Student: What are we working with?

Tutor: Two chains, each numbered sequentially from its first residue. The target is a nucleotidyltransferase from Bacteroidota, possibly one domain of it: MQEILENKKEVLKVICKTLKVQRLYAFGSVVTEKFGEDSDIDFLFSFADNLTVEEYTNNYFSLQYRLREVFNREIDLITERTLSNPYFIDSINETKELIYEA
The binder is a nanobody, and this is its starting sequence: QVQLQESGGGLVQPGGSLRLSCAASGSISSRDFRGWYRQVPGKERELVATIMTDGEELFADSARGRFTISRGNAKNTVYLQMNNLKPEDTAVYYCWSYNVGINYTRTWGQGTQVTVSS

Structure prediction before any mutation:
């Protein structure tokens, strides 16, 4: 299932640069053999530190939209800055794969 | 399709408070961005406050510390509590929604006038 991510890696780099993404990770089923045709794709991300609130808001929903278009499936975006559950954080950290870093 | 209706605008003295309401009806996504923009005539709309899909509340610098944003019990209504109002807060306030789903479309309300004058 890494192949679906690898095939789109160059378009993902363009999207991330355009929207000022600092880091983008994939995690969950997409990085495992459990990933199937109907699976959602889970991403963990952060934006650069210098966005205004309006830029942050607009870029967040643009990122959601663009990833949906690229993969033609439901996308779950989770930002690093609002994660707070330590068990969930540990689970993500064990499986996450880096897609983009600015 | 979601429809938005603002209420609660009006005339207030500097230092006063107002609470704006934004009721949503129609097709409502469980994953949405909700918030408030405002517009001074002749200028572009500017973001005031938003609730992100993960519940994070963000405020423009001009609003931070004076305004709060919240959802009502039924989740269809979003409120903007505006305290310590200043003449520069005078504008038409628009609520907005962006539904994360099939359409990915931003929807705007009709706007409500807030006027702060001495």
């Amino acid at each position: 299932m890494q192949e679906i991510l690898e095939n789109k890696k160059e378009v993902l780099k363009v999207i991330c640069k355009t929207l000022k993404v600092q880091r983008l990770y994939a995690f969950g089923s997409v990085v495992t053999e459990k990933f199937g045709e109907d699976s959602d794709i889970d991403f963990l991300f952060s934006f650069a530190d210098n966005l205004t609130v309006e830029e942050y808001t607009n870029n967040y929903f643009s990122l959601q939209y663009r990833l949906r278009e690229v993969f033609n499936r439901e996308i779950d975006l989770i930002t690093e800055r609002t994660l707070s559950n330590p068990y969930f954080i540990d689970s993500i950290n064990e499986t996450k794969e880096l897609i983009y870093e600015a | 399709q979601v429809q938005l209706q603002e209420s609660g605008g009006g005339l207030v003295q500097p230092g006063g408070s107002l609470r704006l309401s934004c009721a949503a009806s129609g097709s409502i996504s469980s994953r949405d961005f909700r918030g408030w923009y405002r517009q001074v005539p002749g200028k572009e709309r500017e973001l005031v406050a938003t609730i992100m899909t993960d519940g994070e509340e963000l405020f423009a610098d001009s609003a931070r510390g004076r305004f709060t944003i919240s959802r009502g019990n039924a989740k269809n209504t979003v409120y903007l509590q505006m305290n310590n109002l200043k003449p520069e807060d005078t504008a038409v306030y628009y609520c907005w929604s962006y539904n994360v789903g099939i359409n990915y479309t931003r929807t705007w309300g009709q706007g409500t006038q807030v006027t702060v004058s001495s």

Student: Where do they meet?

Tutor: Mostly on a target helix running from V53 to R68, rich in aromatics (Y56, Y60, F61, Y65), and on the nearby strand around I75 to T79, with R81 and T82 beside it. In the starting model, the binder's CDR2 covers the target's Y56, T57, R81 and T82. Its CDR3 lies largely over F61, and R31 in CDR1 forms salt bridges with the target's acidic E74 and D76. All of this is computed: the structures are models, and whether a mutation strengthens or weakens binding is a calculation too, not a measurement.

Student: Start with CDR3. Rank Y104V + R106Q against the reference, the starting design: which binds the target more strongly?

Tutor: The reference is predicted to bind more strongly, so it stays. In it, the binder's Y104 packs against the target's Y65, while R106 hydrogen-bonds to N58 and lies against F61. The variant's model is too uncertain to show what replaces those contacts. Perhaps losing an aromatic ring and a positive charge costs something, but the two changes can't be separated.

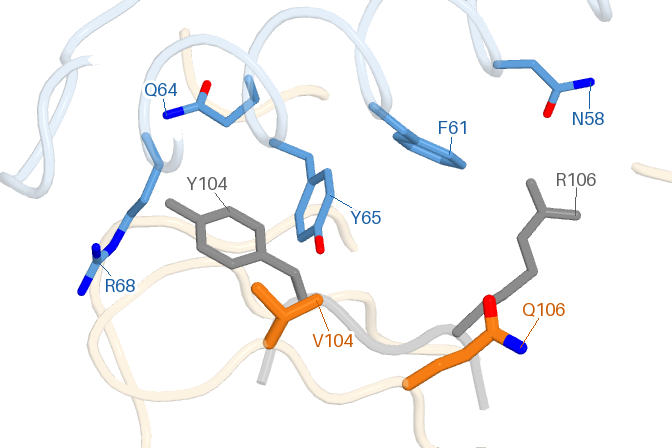
Close-up of Y104V + R106Q, with the old side chains gray, the new ones orange and the target's N58, F61, Q64, Y65 and R68 blue. The close-ups each come from a single predicted structure, whose polar contacts are dashed; the text goes by what most predictions agree on, which may be fewer bonds.

Student: Is F33Y + Y104R, joining CDR1 and CDR3, a gain-of-affinity change?

Tutor: No, affinity is predicted to be about unchanged, and the reference stays. Y33 keeps F33's packing on the target's Y60 and F61 and adds a hydrogen bond to Q64, as a hydroxyl can. R104 still packs on Y65 and now hydrogen-bonds to it. Elsewhere, R31 loses a hydrogen bond to the backbone of the target's I75, and W96 loses its packing on T57. Gains and losses may roughly cancel.

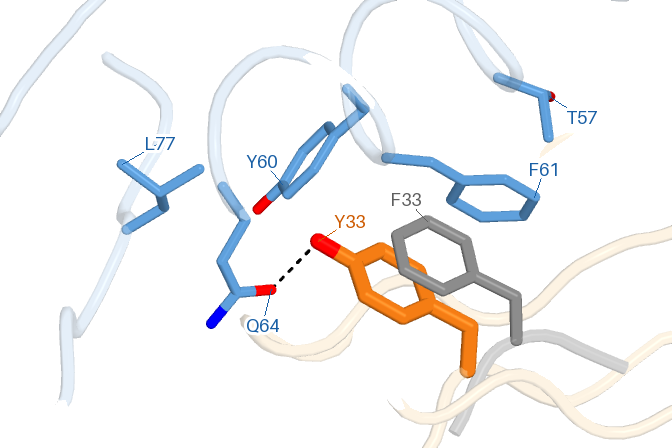
Close-up of F33Y, with the target's T57, Y60, F61, Q64 and L77.

Student: Now CDR2. Will L58F let the binder engage the target more strongly?

Tutor: No, much less strongly, by prediction. The binder's L58 packs on the target's V53 and Y56 in the reference, which is kept. Phenylalanine is also greasy but larger, so a lack of room is a reasonable guess. The variant's pose is too unsettled to confirm it.

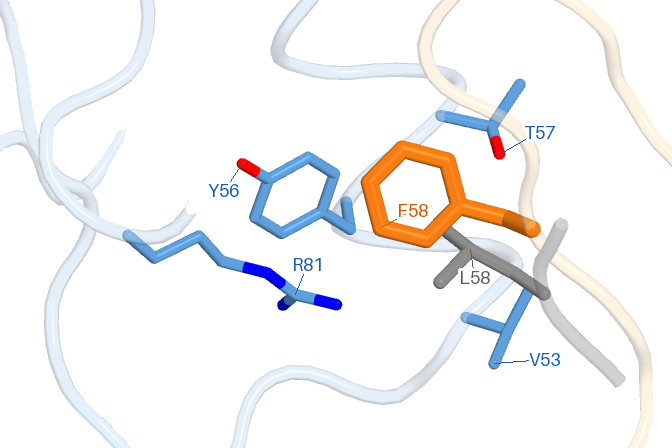
Close-up of L58F, with the target's V53, Y56, T57 and R81.

Student: Same position, different chemistry: does L58E help or hurt?

Tutor: It hurts, according to the predictions, though not as badly as L58F. The reference stands. Glutamate puts a negative charge where leucine packed on the target's V53 and Y56, and a charge is probably a poor match for V53 in particular. Again, the model gives no reliable new contacts.

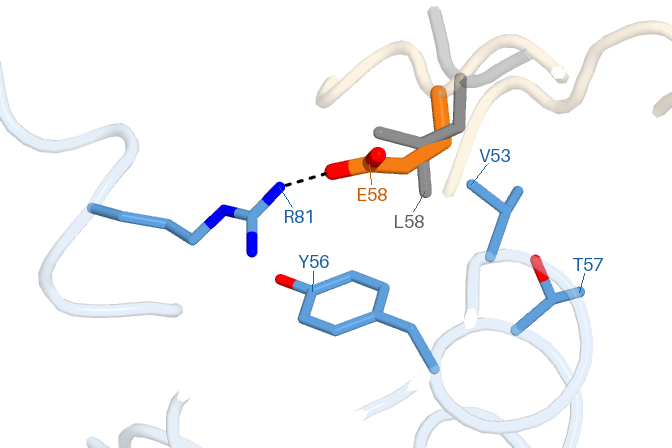
Close-up of L58E, with the target's V53, Y56, T57 and R81.

Student: Rank E56D + Y98L against the reference: which binds the target more strongly?

Tutor: The reference, by prediction, so neither mutation is kept. In CDR2, E56 forms a salt bridge with the target's R81 and packs on T82; in CDR3, Y98 packs on F61. Aspartate keeps the charge on a shorter side chain, and leucine keeps the grease but loses the ring. Either might cost contact, but the pose is unclear and the pair can't be split.

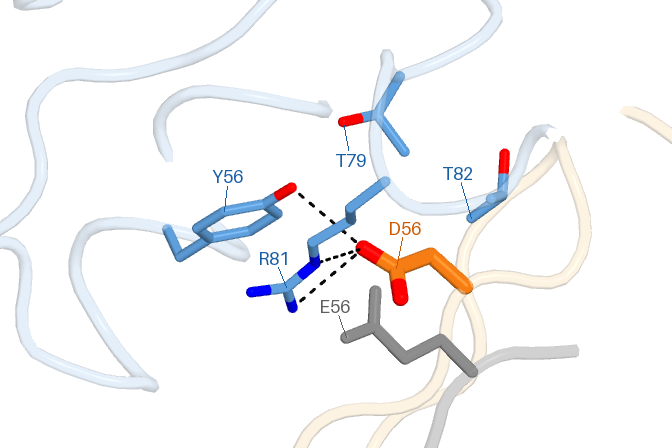
Close-up of E56D, with the target's Y56, T79, R81 and T82.

Student: Back to the far end of CDR3. Is Y104H + R106W a gain-of-affinity change?

Tutor: No, it is predicted to reduce affinity by a large margin, and the reference stays. The pair gives up Y104's packing on the target's Y65, along with R106's hydrogen bond to N58 and contact with F61. Both newcomers are aromatic, so an aromatic ring alone evidently isn't enough here. The uncertain pose doesn't show why.

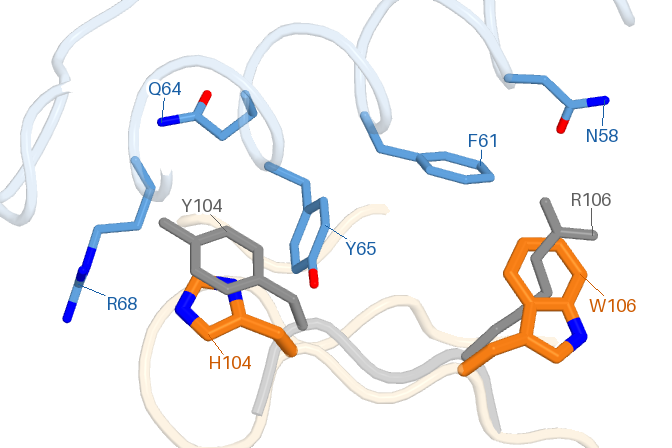
Close-up of Y104H + R106W, the variant laid onto the earlier design's pose, with the target's N58, F61, Q64, Y65 and R68.

Student: Will M52F, in the middle of CDR2, let the binder engage the target more strongly?

Tutor: Yes, far more strongly, by prediction, and M52F is carried forward into a new reference. Both side chains pack on the target's Y56, T57 and Y60, so the difference lies in the kind of contact. A flat aromatic ring probably suits the two tyrosines better than methionine's flexible chain. Nearby, D54 gains a hydrogen bond to the backbone of T79, although T50's packing on T57 and R106's hydrogen bond to N58 drop out.

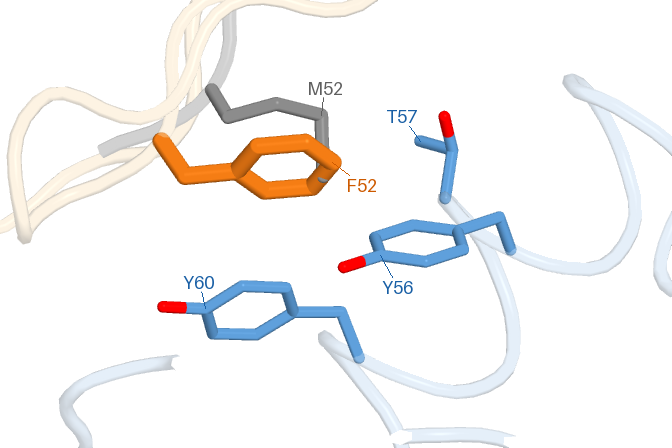
Close-up of M52F, with the target's Y56, T57 and Y60.

Student: On that reference, does F33Y + Y98L help or hurt?

Tutor: It hurts badly, the predictions say, so M52F alone remains the reference. Y33 again keeps its packing on the target's Y60 and F61 and gains a hydrogen bond to Q64. L98 still packs on F61 but can't make the hydrogen bond that Y98 had with the target's N58. That loss may contribute, though it seems small for so large a drop.

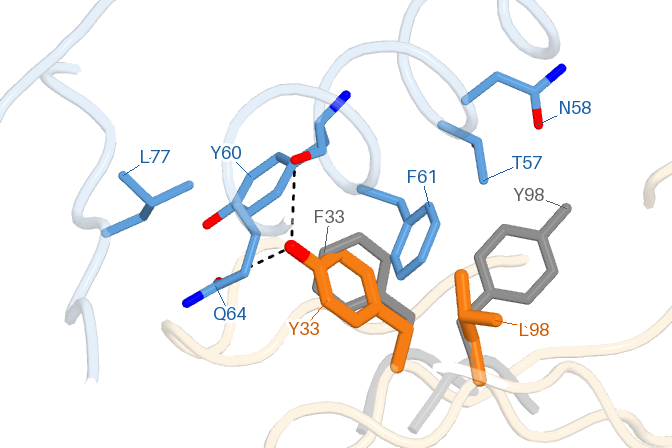
Close-up of F33Y + Y98L, with the target's T57, N58, Y60, F61, Q64 and L77.

Student: Rank F33Y + L58A against the reference: which binds the target more strongly?

Tutor: The variant is predicted to bind more strongly, so both mutations join M52F in the reference. Y33 keeps its packing on the target's Y60 and F61 and hydrogen-bonds to Q64 and to the backbone of Y60. A58 is smaller than leucine and gives up V53, but still packs on Y56. Meanwhile L47 and T50 gain packing on T57. A smaller residue at 58 may let its neighbours settle closer, but the pair shares the credit.

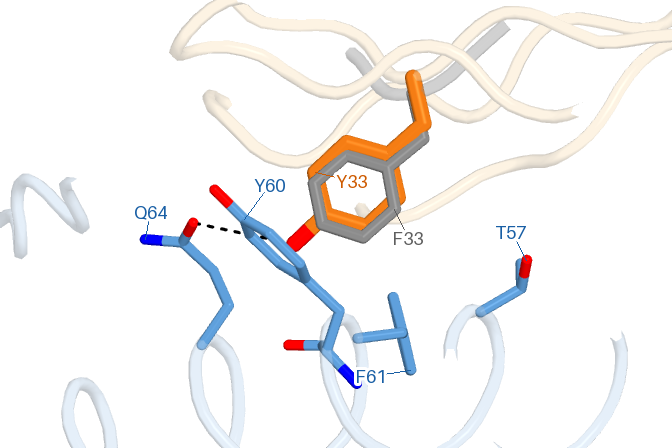
Close-up of F33Y, with the target's T57, Y60, F61 and Q64.

Student: Is T50N + Y98I, one mutation in CDR2 and one in CDR3, a gain-of-affinity change?

Tutor: No, it is predicted to reduce affinity sharply, and the reference holds. T50 both hydrogen-bonds to and packs on the target's T57, while Y98 packs on F61. Asparagine is larger and more polar than threonine, which may disturb a snug contact. The variant's pose is too vague to tell, or to say which mutation matters more.

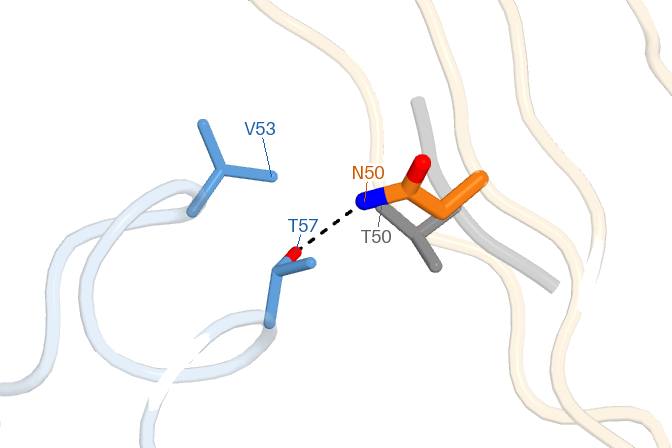
Close-up of T50N, with the target's V53 and T57.

Student: Try E56D + Y98L again, now on the reference with Y33, F52 and A58. Will it let the binder engage the target more strongly?

Tutor: Yes, more strongly this time, by prediction, and both mutations are carried forward. D56 keeps the salt bridge with the target's R81 and the hydrogen bond to Y56, and adds one to T79. L98 still packs on F61, and Y104 gains a hydrogen bond to R68. The same pair looked worse on the starting design, so its value seems to depend on the surrounding residues. Which of the two matters is unresolved.

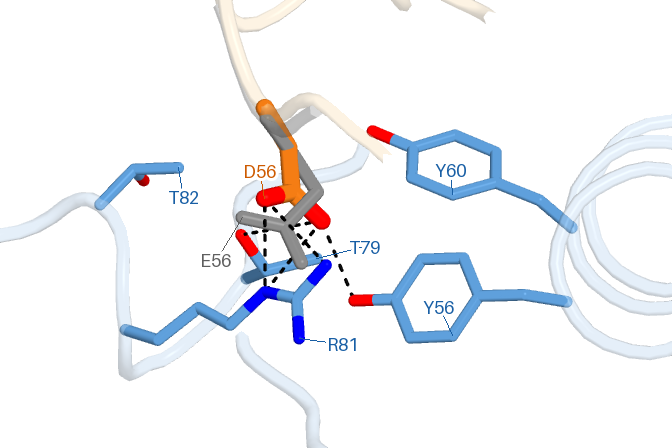
Close-up of E56D, with the target's Y56, Y60, T79, R81 and T82.

Student: Does D56A + G101L help or hurt?

Tutor: It hurts, by prediction, and the reference stays. A56 keeps only packing on the target's T79; the salt bridge with R81 and the hydrogen bonds to Y56 and T79 are gone, as expected when a charged group is removed. In CDR3, G101's backbone hydrogen bond to R68 disappears too, and L101 makes only slight contact. Both losses could matter.

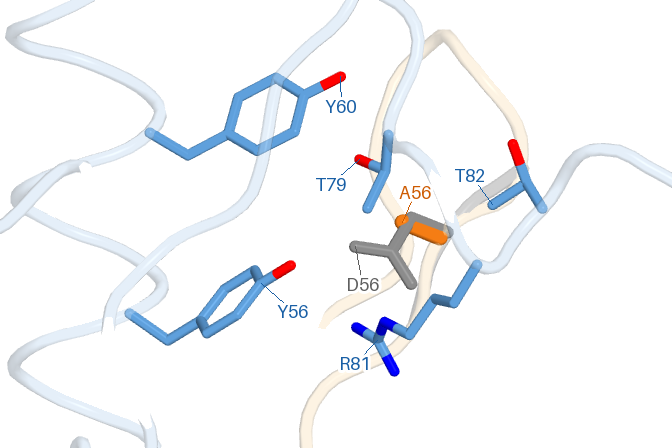
Close-up of D56A, with the target's Y56, Y60, T79, R81 and T82.

Student: Rank D54E + Y104S against the reference: which binds the target more strongly?

Tutor: The reference, by a wide predicted margin. D54 in CDR2 hydrogen-bonds to the target's Y60, T79 and T82; E54, with the same charge on a longer chain, keeps only the one to Y60. Y104 packs on F61, Y65 and R68 and hydrogen-bonds to R68, whereas the small S104 just grazes Y65. Lost contact on both sides is a likely cause, with the shares unknown.

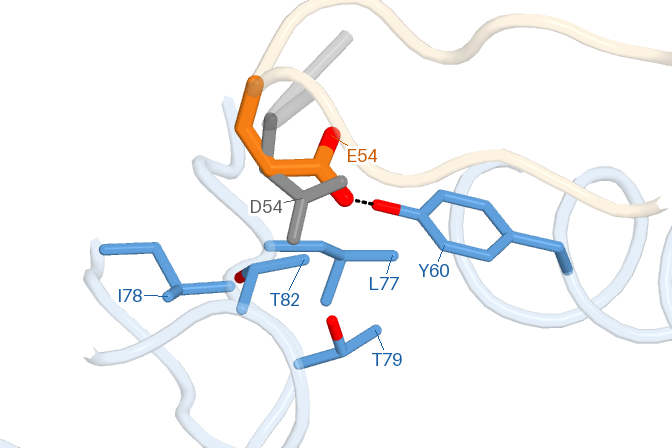
Close-up of D54E, with the target's Y60, L77, I78, T79 and T82.

Student: Is T50N + D56A, both in CDR2, a gain-of-affinity change?

Tutor: No, a large loss of affinity is predicted, and the reference is unchanged. N50 keeps the hydrogen bond to the target's T57 but not the packing. A56 loses its salt bridge and hydrogen bonds, leaving only faint contact with Y56, T79, R81 and T82. Removing the negative charge opposite R81 probably hurts, though T50N may add to the damage.

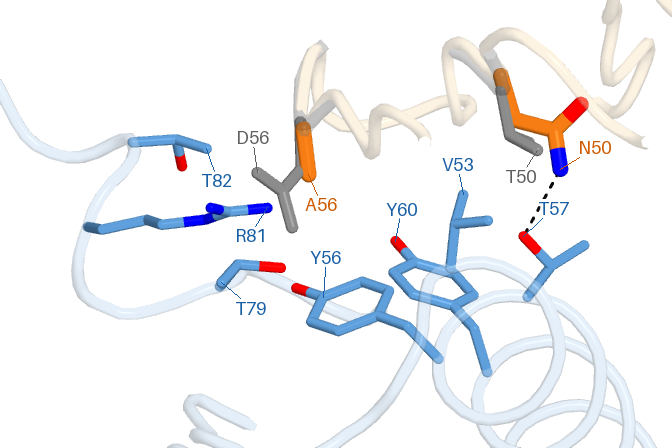
Close-up of T50N + D56A, with the target's V53, Y56, T57, Y60, T79, R81 and T82.

Student: Will Y33Q + Y104S let the binder engage the target more strongly?

Tutor: No, far less strongly, by prediction, so the reference stays. Y33 packs on the target's Y60 and F61, and Y104 on F61, Y65 and R68. Both mutations swap an aromatic ring for a smaller polar group on an aromatic-rich surface, which is a plausible reason for the drop. The variant's own contacts can't be read with confidence.

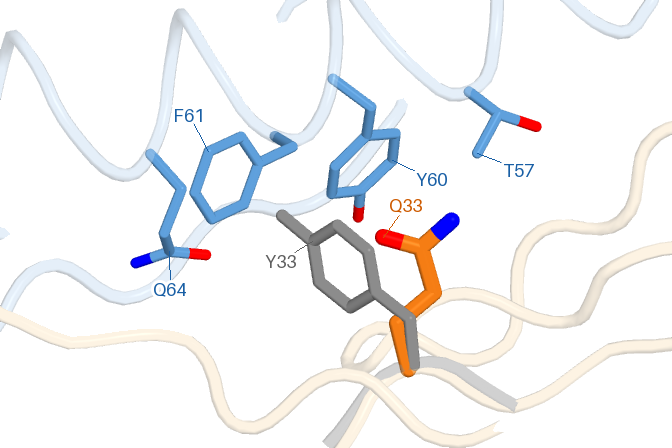
Close-up of Y33Q, the variant laid onto the earlier design's pose, with the target's T57, Y60, F61 and Q64.

Student: Does G101S + I102L, at neighbouring CDR3 positions, help or hurt?

Tutor: It hurts, the predictions suggest, and the reference is kept. G101's backbone hydrogen bond to the target's R68 is lost, and neither new side chain holds a stable contact. V100 next door also loses its packing on F61. The loop may have shifted, but I102 only grazed R68 to begin with, so little points to that position.

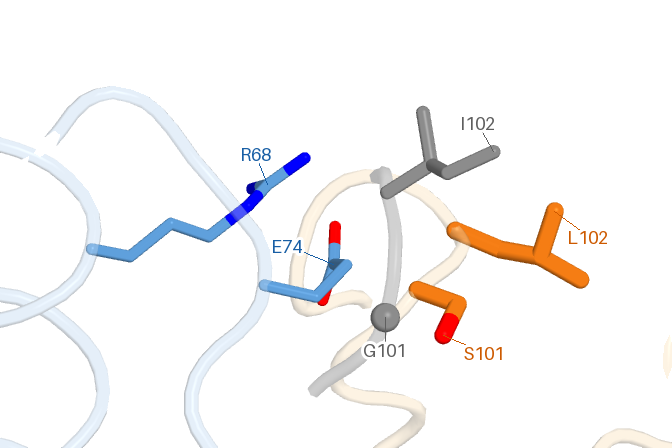
Close-up of G101S + I102L, with the target's R68 and E74.

Student: Rank F59Q + Y104R against the reference: which binds the target more strongly?

Tutor: The reference, by prediction. At the edge of CDR2, F59 and Q59 alike only brush the target's V53. R104 packs on and hydrogen-bonds to Y65 but loses Y104's contacts with F61 and R68. Arginine and R68 are both positive, so repulsion may play a part. Y104R came out even alongside F33Y on the starting design, so any penalty may depend on context.

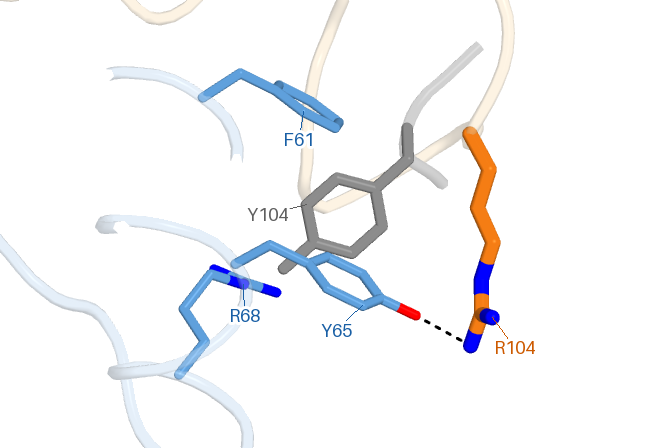
Close-up of Y104R, with the target's F61, Y65 and R68.

Student: Is D54E + G101A a gain-of-affinity change?

Tutor: No, it is predicted to reduce affinity, and the reference stays. A101 keeps the backbone hydrogen bond to the target's R68. E54 loses D54's hydrogen bonds to Y60, T79 and T82 and sits near the target's D76, also negative. Repulsion there is a fair inference, which makes D54E the likelier culprit without proving it.

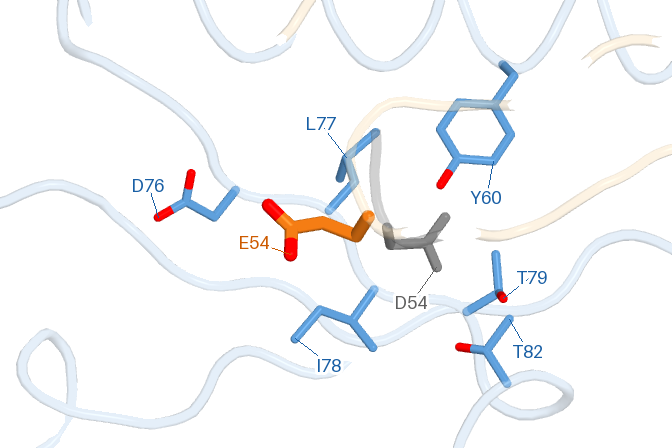
Close-up of D54E, with the target's Y60, D76, L77, I78, T79 and T82.

Student: Will T50N + I102Y let the binder engage the target more strongly?

Tutor: No, far less strongly, by prediction, and the reference is retained. N50 keeps both the hydrogen bond to and the packing on the target's T57, and Y102 finds no lasting contact. Y104 loses its hydrogen bond to and packing on R68, but the contacts don't fully explain so large a drop.

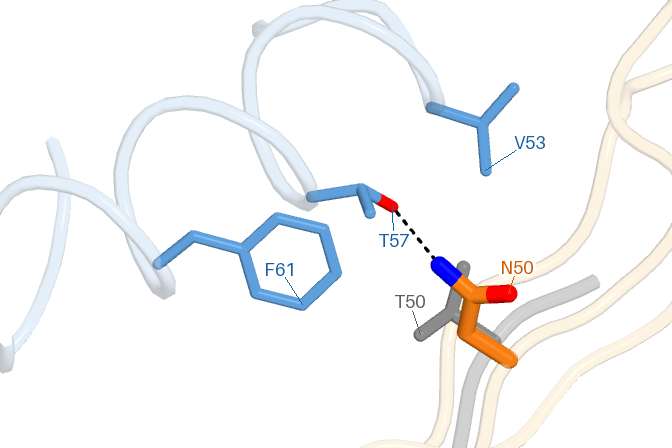
Close-up of T50N, with the target's V53, T57 and F61.

Student: So which design comes out on top?

Tutor: The one carrying F33Y, M52F, E56D, L58A and Y98L, predicted to bind far more strongly than the start: QVQLQESGGGLVQPGGSLRLSCAASGSISSRDYRGWYRQVPGKERELVATIFTDGDEAFADSARGRFTISRGNAKNTVYLQMNNLKPEDTAVYYCWSLNVGINYTRTWGQGTQVTVSS

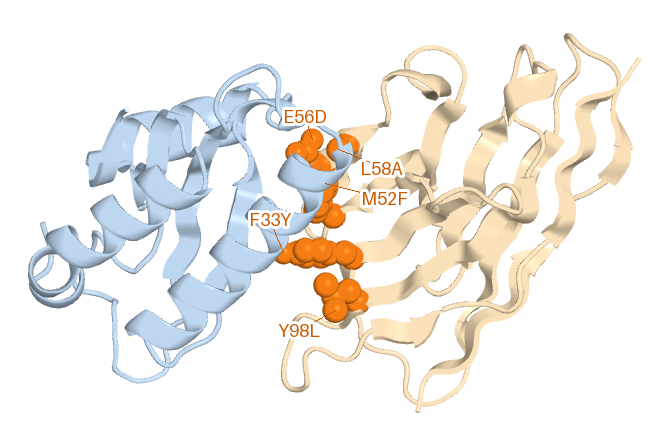
The whole final complex, target pale blue and binder pale orange, with the side chains that differ from the start as orange spheres.

Student: What does this target want from a binder, then?

Tutor: The predictions favor aromatic side chains over the target's helix. F52 is the clearest case, since M52F was tested alone: it covers Y56, T57 and Y60. Tyrosine at 33 seems to suit Y60 and F61, though its results vary with its partners. Tyrosine at 104 reaches F61, Y65 and R68, and no replacement ranked higher.

Beside the helix, short acids look best. D54 serves Y60, T79 and T82, and D56 pairs with R81. Lengthening D54 or neutralizing D56 appears only in losing pairs, so those lessons are probable, not proven. Whether position 56 prefers aspartate to glutamate seems to depend on the background.

Position 58 appears to want something small and uncharged: phenylalanine and glutamate each lose alone, while alanine wins alongside F33Y. Keep threonine at 50 against T57, since asparagine loses in every pairing. Leucine at 98 works in the final setting but not in earlier ones. Glycine at 101 is the safer choice, its backbone bonding to R68. R31, never varied, forms salt bridges with the target's D40 and D76 in the final model and is worth keeping.

What to avoid, then, is bulk or charge at 58, a longer acid at 54, lost charge at 56 and small polar residues in place of the tyrosines at 33 and 104. All of it remains a prediction until someone measures binding.